# Shaping a nanobody against a bacterial Trm112 family protein

A surface that mixes exposed hydrocarbon, charges of both signs and bare loop backbone poses an awkward chemical problem. A binder must cover the nonpolar parts while replacing the water it strips from the polar ones. The target here, a Trm112 family protein from Rhodanobacteraceae, offers such a surface, and the binder is a nanobody of 119 residues. All structures and effects on binding come from a structure prediction model and its rating of the interface, not from measurement.

Target sequence: MDQRLLSLLRCPASQAPLRPLRRDELDALNRTIAAGTATLADGQPWRTPLQAALITEDRARVYRIEDGIPVMLADQAIPTIGLDGPGDA

Starting nanobody: QVQLQESGGGLVQAGGSLRLSCAASGTIDTKDIGGWYRQAPGKQREWVAGIAPGGEALYADFVKGRFTISRDNAKNTVFLQMNSLKPEDTAVYYCNRRDPFKPPSSWPWGKGTQVTVSS

A model of the two together, with the target as the first chain:
């Protein structure tokens, strides 16, 4: 990700700054996606593993990167408060 | 090594209120999601409420409007204000700190505090 472009991006919901999701964070998110418990902010399930993503610095919301382009739409975020590990609820 | 301790449980009449606290000690990550769960006899543990580091809260449908989760990041404490309690709220209440990017086996859990709501 171009650092200059990244420095200009803001969360469309909160205006929070964004950073790339780290590899260990991405791997963990993909395990949650594989378990079928990841949900977009619009309530739709998300089942496709990610190659890259952005996260707000307060770790509240994850934004997908699709074909090198961030999907900067508030209702298409993955809110982290709704992410469970296996066995939750 | 985070250790969690719940307090504030007890016996209360239906319609009453309790305030649970979850104090954390040890190495603390203020960017963790605070959570409350409960387990009634013969049932699986169920999620009650969660709170993001920035204060955004989410609740299970069965407690919405009656419970309020809050956090004090300076004291690394998460609270659950429980109002309008019903007998079906009787359970052991557990807190945790959830890092959504780490395995659940790595999440610290409290030992639990009993809440008993009499009819």
């Amino acid at each position: 990700m171009d650092q200059r472009l990244l420095s200009l991006l803001r969360c469309p919901a909160s205006q929070a700054p964004l950073r790339p999701l780290r590899r260990d964070e991405l791997d963990a998110l993909n395990r949650t996606i594989a378990a079928g418990t990841a949900t977009l902010a619009d309530g739709q399930p998300w089942r496709t593993p990610l190659q890259a993503a952005l996260i707000t610095e307060d770790r509240a919301r994850v934004y997908r990167i699709e074909d090198g382009i961030p999907v900067m739409l508030a209702d298409q975020a993955i809110p982290t408060i709704g992410l469970d590990g296996p066995g939750d609820a | 090594q985070v250790q969690l301790q719940e307090s504030g449980g007890g016996l209360v009449q239906a319609g009453g209120s309790l305030r649970l606290s979850c104090a954390a000690s040890g190495t603390i990550d203020t960017k963790d999601i605070g959570g409350w769960y409960r387990q009634a006899p013969g049932k699986q543990r169920e999620w009650v409420a969660g709170i993001a580091p920035g204060g955004e809260a989410l609740y299970a449908d069965f407690v919405k409007g009656r419970f309020t989760i809050s956090r004090d990041n300076a004291k690394n404490t998460v609270f659950l204000q429980m109002n309008s309690l019903k007998p079906e709220d009787t359970a052991v209440y557990y807190c945790n700190r959830r890092d959504p990017f780490k395995p659940p086996s790595s999440w610290p859990w409290g030992k639990g505090t009993q809440v008993t709501v009499s009819s």

Residues are numbered sequentially along each chain, without an antibody numbering scheme. In the starting model, the binder's D29, D32 and D99 form salt bridges with target R59. In CDR2, binder E56 pairs with target R61, while binder L58 rests against target I81. In CDR3, binder R98 reaches target I81 and D84, and binder F101 lies against target L21, E25, A28, I55 and T80.

Each candidate is made from the baseline, the best design so far, and compared with it. Mutations always refer to the binder.

## The CDR2 and CDR3 contact surfaces

The first candidate, L58->W, is a poorer predicted binder. Leucine touches target I81, and tryptophan keeps that contact while extending to target R61. The pose shifts, however: binder K31 loses its backbone hydrogen bond to target R59, and binder F101 leaves target T80. The large ring seems to gain local contact at the expense of fit elsewhere.

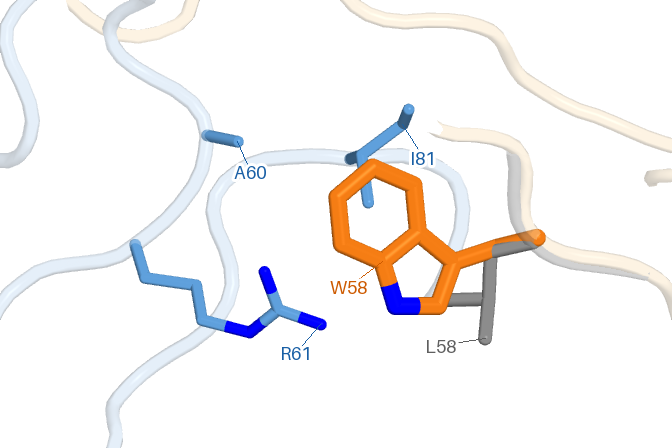
L58->W near target A60, R61 and I81, with the old binder laid onto the new pose; in close-ups the old side chain is gray, the new one orange and target residues blue. These views use one predicted model apiece and draw its polar contacts as dashes; the text follows the consensus of the predictions, so the two can differ.

P104->I is predicted to be helpful. The CDR3 proline has no lasting contact, and isoleucine only grazes target D84 and P86. More changes elsewhere: binder A52 settles against target A60 and I81, and binder P53 against target D58. Meanwhile binder R98 loses its salt bridge to target D84, and binder I33 and P100 leave target T80 and L83, respectively. Removing proline frees the backbone and supplies an amide NH, which may let the loops seat differently. This candidate becomes the baseline.

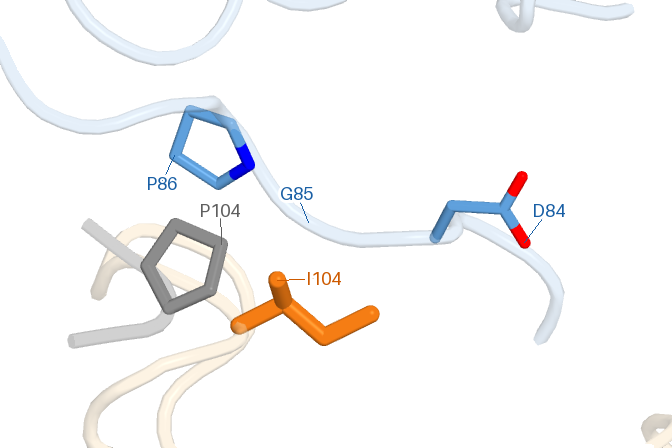
P104->I beside target D84, G85 and P86.

With E56->A, the design is far inferior by the score. Glutamate lies along target R61 and I81 and forms a salt bridge with the arginine, whereas alanine scarcely reaches I81. The new contacts of binder A52 with target A60 and binder P53 with target D58 disappear, and the return of the I33 and P100 contacts does not compensate. The loss could reflect charge, side-chain reach or both.

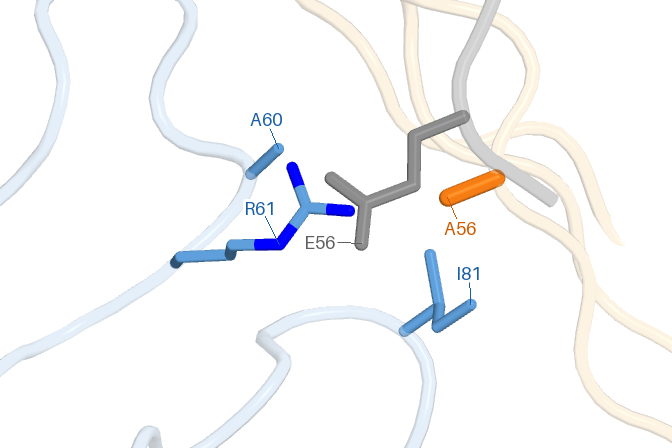
E56->A with target A60, R61 and I81.

The calculation strongly disfavors F101->H + W107->S. In the baseline, binder F101 covers target L21, E25, A28 and I55, and binder W107 lies against target G85. The candidate cannot be placed reliably on the target. Both mutations trade a large hydrophobic ring for something smaller and more polar, so lost nonpolar burial is a plausible cause, though their shares are unknown.

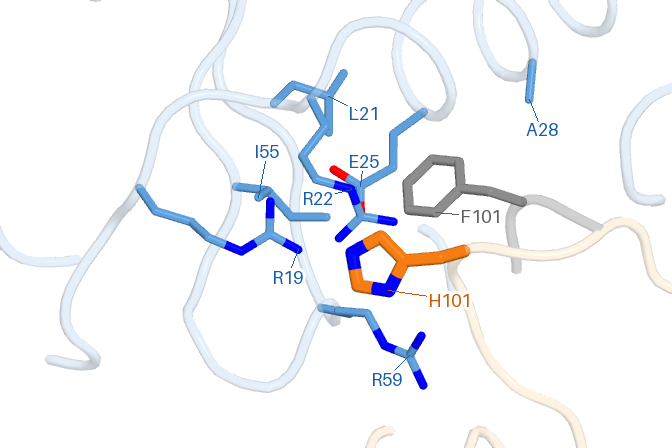
F101->H near target L21, E25, A28 and I55, with the variant laid onto the earlier design's pose.

K102->L + S105->K is expected to hurt badly. Binder K102 only brushes target G85 and P86, while binder S105 hydrogen bonds to target D88. Lysine at 105 could in principle pair with that aspartate, yet no convincing complex emerges. Opposite charges need suitable geometry, which may be lacking here, although the leucine could equally be responsible.

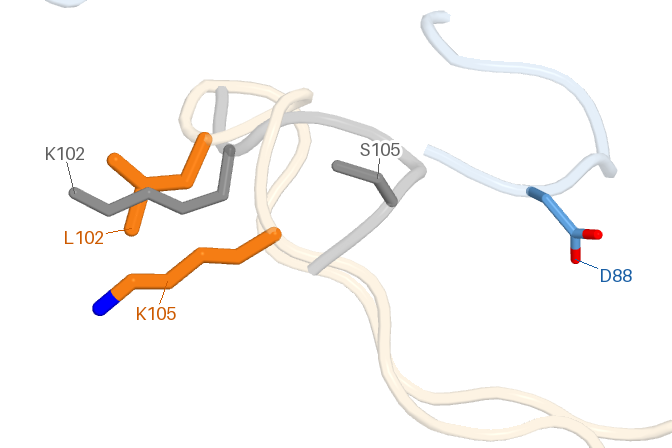
K102->L + S105->K with target D88.

E56->Y gives a better predicted binder. The salt bridge to target R61 is gone, but tyrosine still lies against R61 and I81 and also reaches target A60 and P79. An aromatic ring can cover nonpolar surface and sit favorably beside an arginine. Together with the alanine result, this suggests that filling the space matters more than carrying a negative charge. Y56 joins I104 in the baseline.

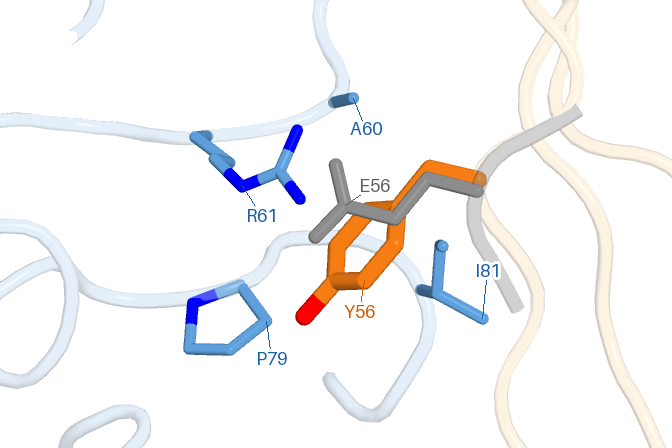
E56->Y among target A60, R61, P79 and I81.

## Around target R59 and D88

P100->R is predicted to be very harmful. The compact CDR3 proline rests against target T80, and with arginine the model finds no dependable arrangement. The mutation loosens the backbone and introduces a long, positive side chain in the neighborhood of target R59. Either change could disturb the loop that presents binder F101.

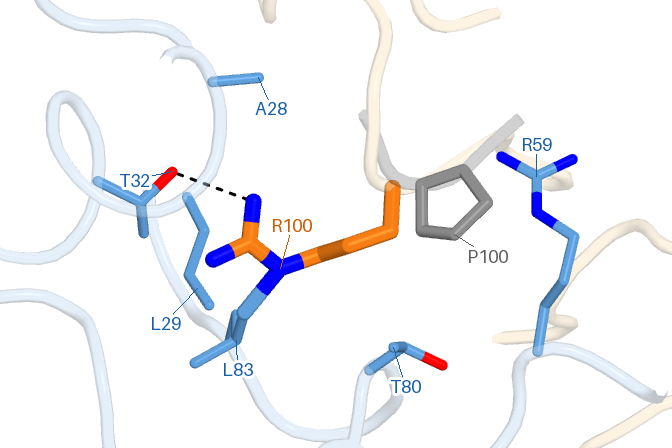
P100->R near target A28, L29, R59, T80 and L83.

D32->W + R98->D is also far inferior by the score. Binder D32 now has only a glancing contact with target R59, while binder R98 hydrogen bonds to the backbone of target I81. The candidate's placement is too uncertain to interpret. Aspartate is short and cannot donate that bond, and tryptophan may crowd CDR1, but the pair does not separate these explanations.

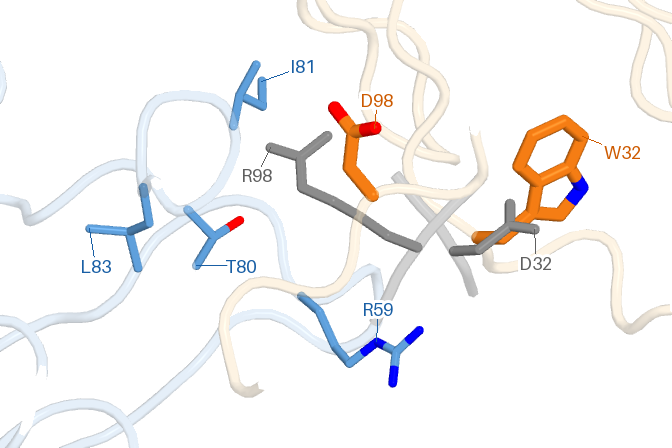
D32->W + R98->D near target R59, T80, I81 and L83, with the variant laid onto the earlier design's pose.

K31->D is strongly disfavored by the calculation. The CDR1 lysine hydrogen bonds to the backbone of target E57, and its own backbone bonds to target R59. Aspartate makes only faint contact with that arginine, despite the opposite charge. Binder D29 also loses its salt bridge to R59, and binder P53 and G54 disengage from target D58. New contacts of binder I33 with target T80 and binder F101 with R59 do not offset this. Replacing a long donor with a short acid probably unsettles this edge of the interface.

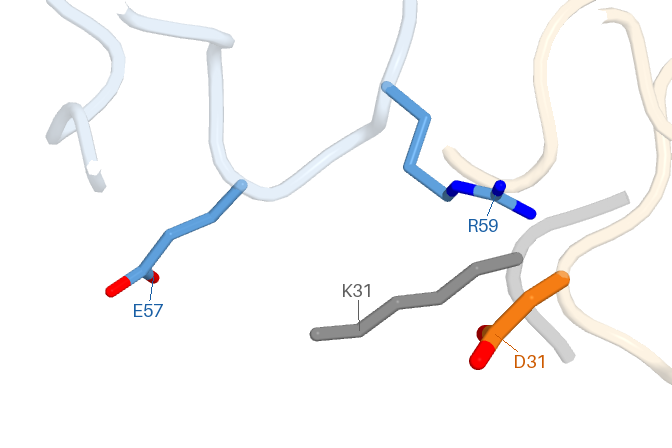
K31->D beside target E57 and R59.

S105->T makes a much poorer predicted binder. Serine hydrogen bonds to target D88, whereas threonine keeps no consistent contact. Once again binder D29 parts from target R59, and binder P53 and G54 from target D58. Threonine retains a hydroxyl, but its branch may restrict where that group can point. The contacts do not explain how so small a change reaches the other loops.

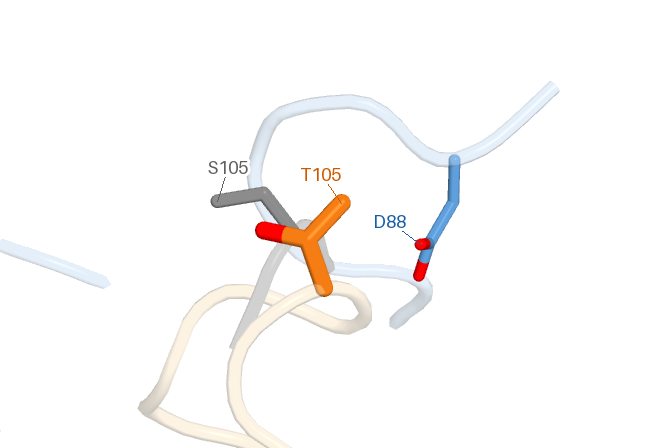
S105->T with target D88.

## Between target D58 and the C-terminal loop

I51->L + P53->L is expected to hurt severely. In CDR2, I51 lightly touches target I81 and P53 sits against target D58. With both leucines, the model has no clear answer for how the proteins meet. Hydrophobic character is preserved, so altered branching, bulk or loop shape is a likelier cause, and neither mutation can be singled out.

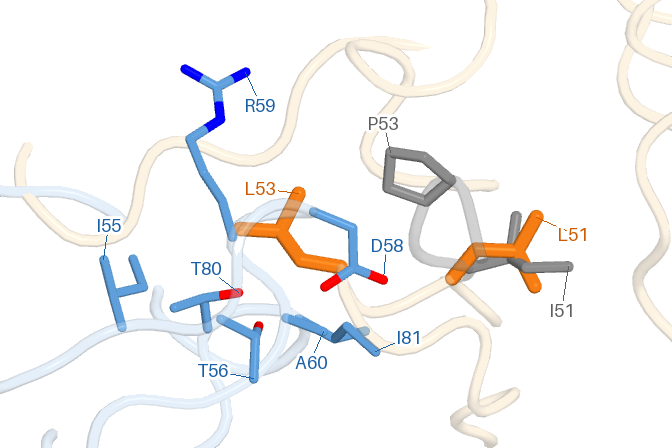
I51->L + P53->L near target D58, R59, A60 and I81, with the variant laid onto the earlier design's pose.

By the score, R98->L + F101->L is far inferior, and its binding mode is unresolved. Leucine at 98 has no side-chain donor for the backbone of target I81. Leucine at 101 offers less surface than phenylalanine to target L21, E25, A28 and I55. Either loss could be enough.

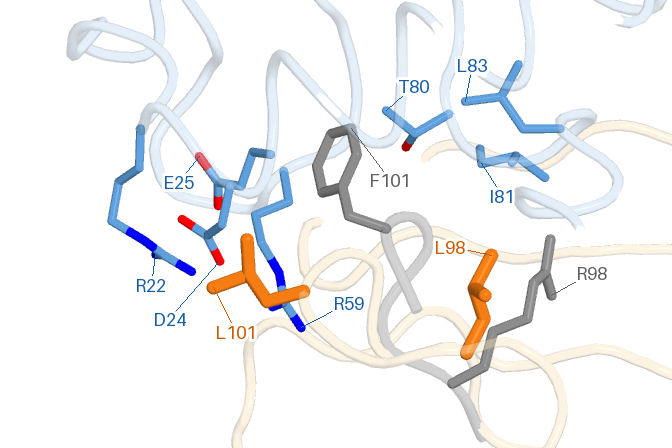
R98->L + F101->L near target E25, R59, T80 and I81, with the variant laid onto the earlier design's pose.

Y56->A + I104->P is predicted to be very harmful. Alanine removes the ring that spans target A60, R61, P79 and I81. In the current baseline, binder I104 also makes a main-chain hydrogen bond with target P86, which proline cannot donate. The model no longer settles on a trustworthy complex, consistent with the earlier single mutations at both positions.

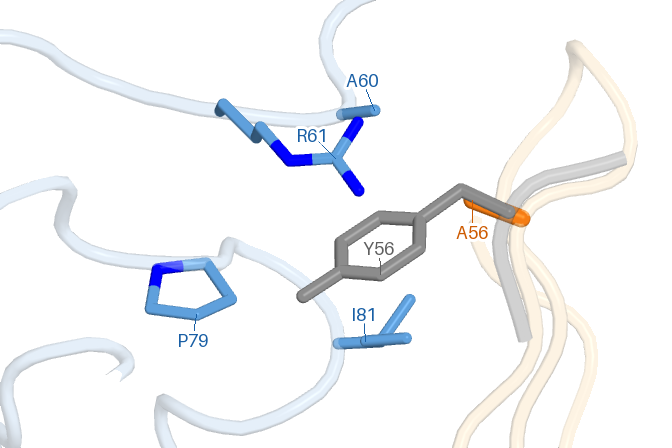
Y56->A with target A60, R61, P79 and I81.

The calculation disfavors D99->T, though less severely. A salt bridge with target R59 dwindles to a slight touch. Binder R98 moves its hydrogen bond from the backbone of target I81 to that of T80, binder G54 loses its bond to target D58, and binder Y56 leaves target A60. A neutral hydroxyl appears to be an inadequate substitute for the carboxylate here.

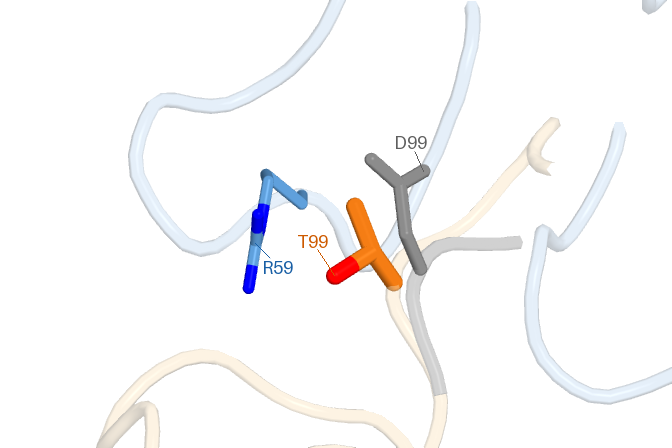
D99->T beside target R59.

Y56->R yields a far poorer predicted binder, with no credible docking arrangement. Arginine is long enough to span the tyrosine's patch of target A60, R61, P79 and I81, but it brings positive charge toward R61. Repulsion is a reasonable inference. Across glutamate, alanine, tyrosine and arginine, this position seems to need reach without positive charge.

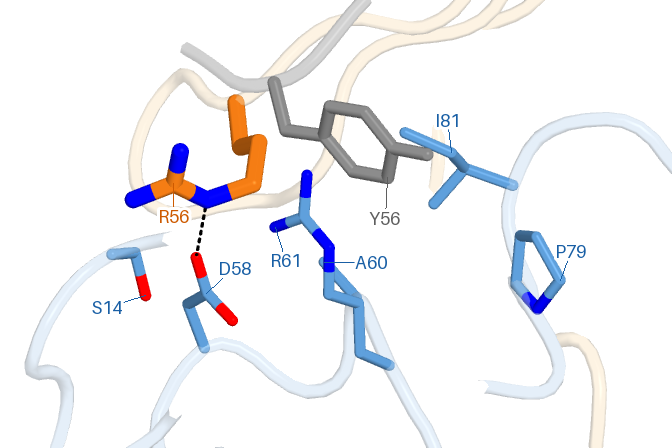
Y56->R near target D58, A60, R61, P79 and I81.

## The target backbone around I81 and the facing loops

D32->Y + R98->Q is favored by the calculation. Tyrosine gives up aspartate's marginal contact with target R59 and finds no regular partner. Glutamine replaces arginine's bond to the backbone of target I81 with hydrogen bonds to the backbone of T80, G82 and L83, while lying against I81. Its amide can both donate and accept, which suits an exposed main chain.

Nearby, binder framework residue Y37 and the backbone of binder I104 gain hydrogen bonds to target D84, and binder F101 reaches target R59. Binder D29 and K31 lose their bonds to R59, and binder A52 leaves target A60. The contacts point toward glutamine, but this pair alone cannot assign credit. Both mutations enter the baseline.

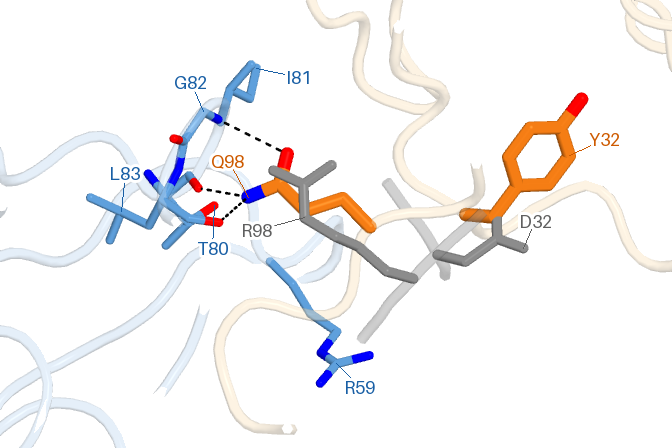
D32->Y + R98->Q with target R59, T80, I81, G82 and L83.

Q98->R, which keeps Y32, is expected to hurt greatly. Arginine hydrogen bonds to the backbone of target I81 and L83 and touches G82, but lacks glutamine's bonds to T80 and G82. This isolates position 98: with Y32 present, the shorter, neutral amide is clearly preferred, probably because it matches the loop's donors and acceptors better. Whether Y32 itself contributes remains open.

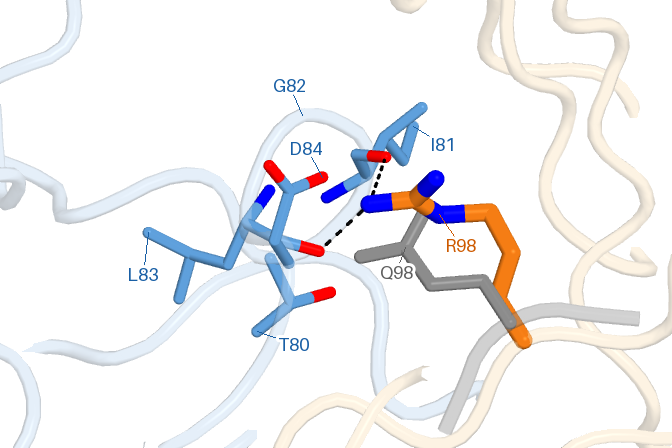
Q98->R along target T80, I81, G82, L83 and D84.

P53->D is predicted to be harmless, with no appreciable gain either. Proline's contact with target D58 becomes a slight one, and aspartate may simply stay clear of the like charge. Proline is therefore not essential to this baseline, although it is retained.

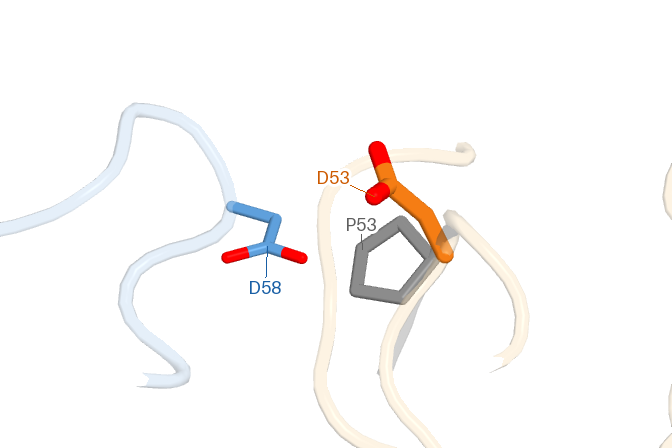
P53->D beside target D58.

G50->E is far inferior by the score. The CDR2 glycine just grazes target I81, and glutamate leaves the model without a reliable complex. The absence of a side chain may be what makes room for the target loop. Glutamate would add both bulk and a charge that is costly to bury.

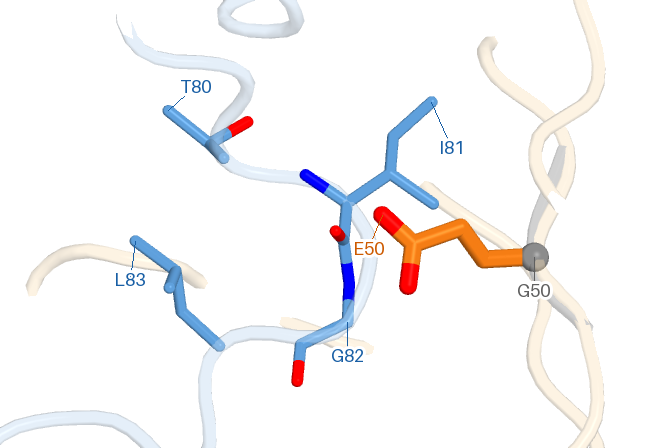
G50->E near target T80, I81, G82 and L83, with the variant laid onto the earlier design's pose.

## What the target asks of a binder

The best design carries D32->Y + E56->Y + R98->Q + P104->I. It is a far better predicted binder than the starting nanobody, and its interface is modelled with confidence.

Final nanobody: QVQLQESGGGLVQAGGSLRLSCAASGTIDTKYIGGWYRQAPGKQREWVAGIAPGGYALYADFVKGRFTISRDNAKNTVFLQMNSLKPEDTAVYYCNRQDPFKPISSWPWGKGTQVTVSS

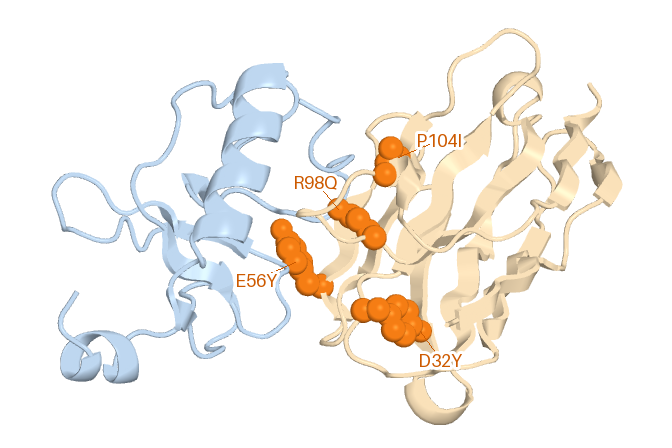
The final complex, with the target pale blue, the binder pale orange and side chains that differ from the start as orange spheres.

The predictions favor a binder that surrounds target I81 with hydrophobic side chains, here I33, W47, Y56 and L58, and satisfies the adjoining backbone with glutamine at 98. Tyrosine is the best residue tried at 56, where it also covers target R61. Binder D99 supplies the acid for target R59, and P100 sits compactly against target T80. Binder F101 covers the patch around target L21, A28 and I55, although it is only tested in paired mutations. Isoleucine at 104 offers a free backbone NH and meets target D84 alongside binder Y37 and W107.

The calculations argue against alanine or arginine at binder position 56, arginine at 98 or 100, tryptophan at 58, glutamate at 50 and threonine at 99. On an earlier baseline they also favor keeping K31 and S105, while position 53 tolerates aspartate in the final one. Overall, they favor close shape fit and well-matched backbone hydrogen bonds over simply adding bulk or opposite charge.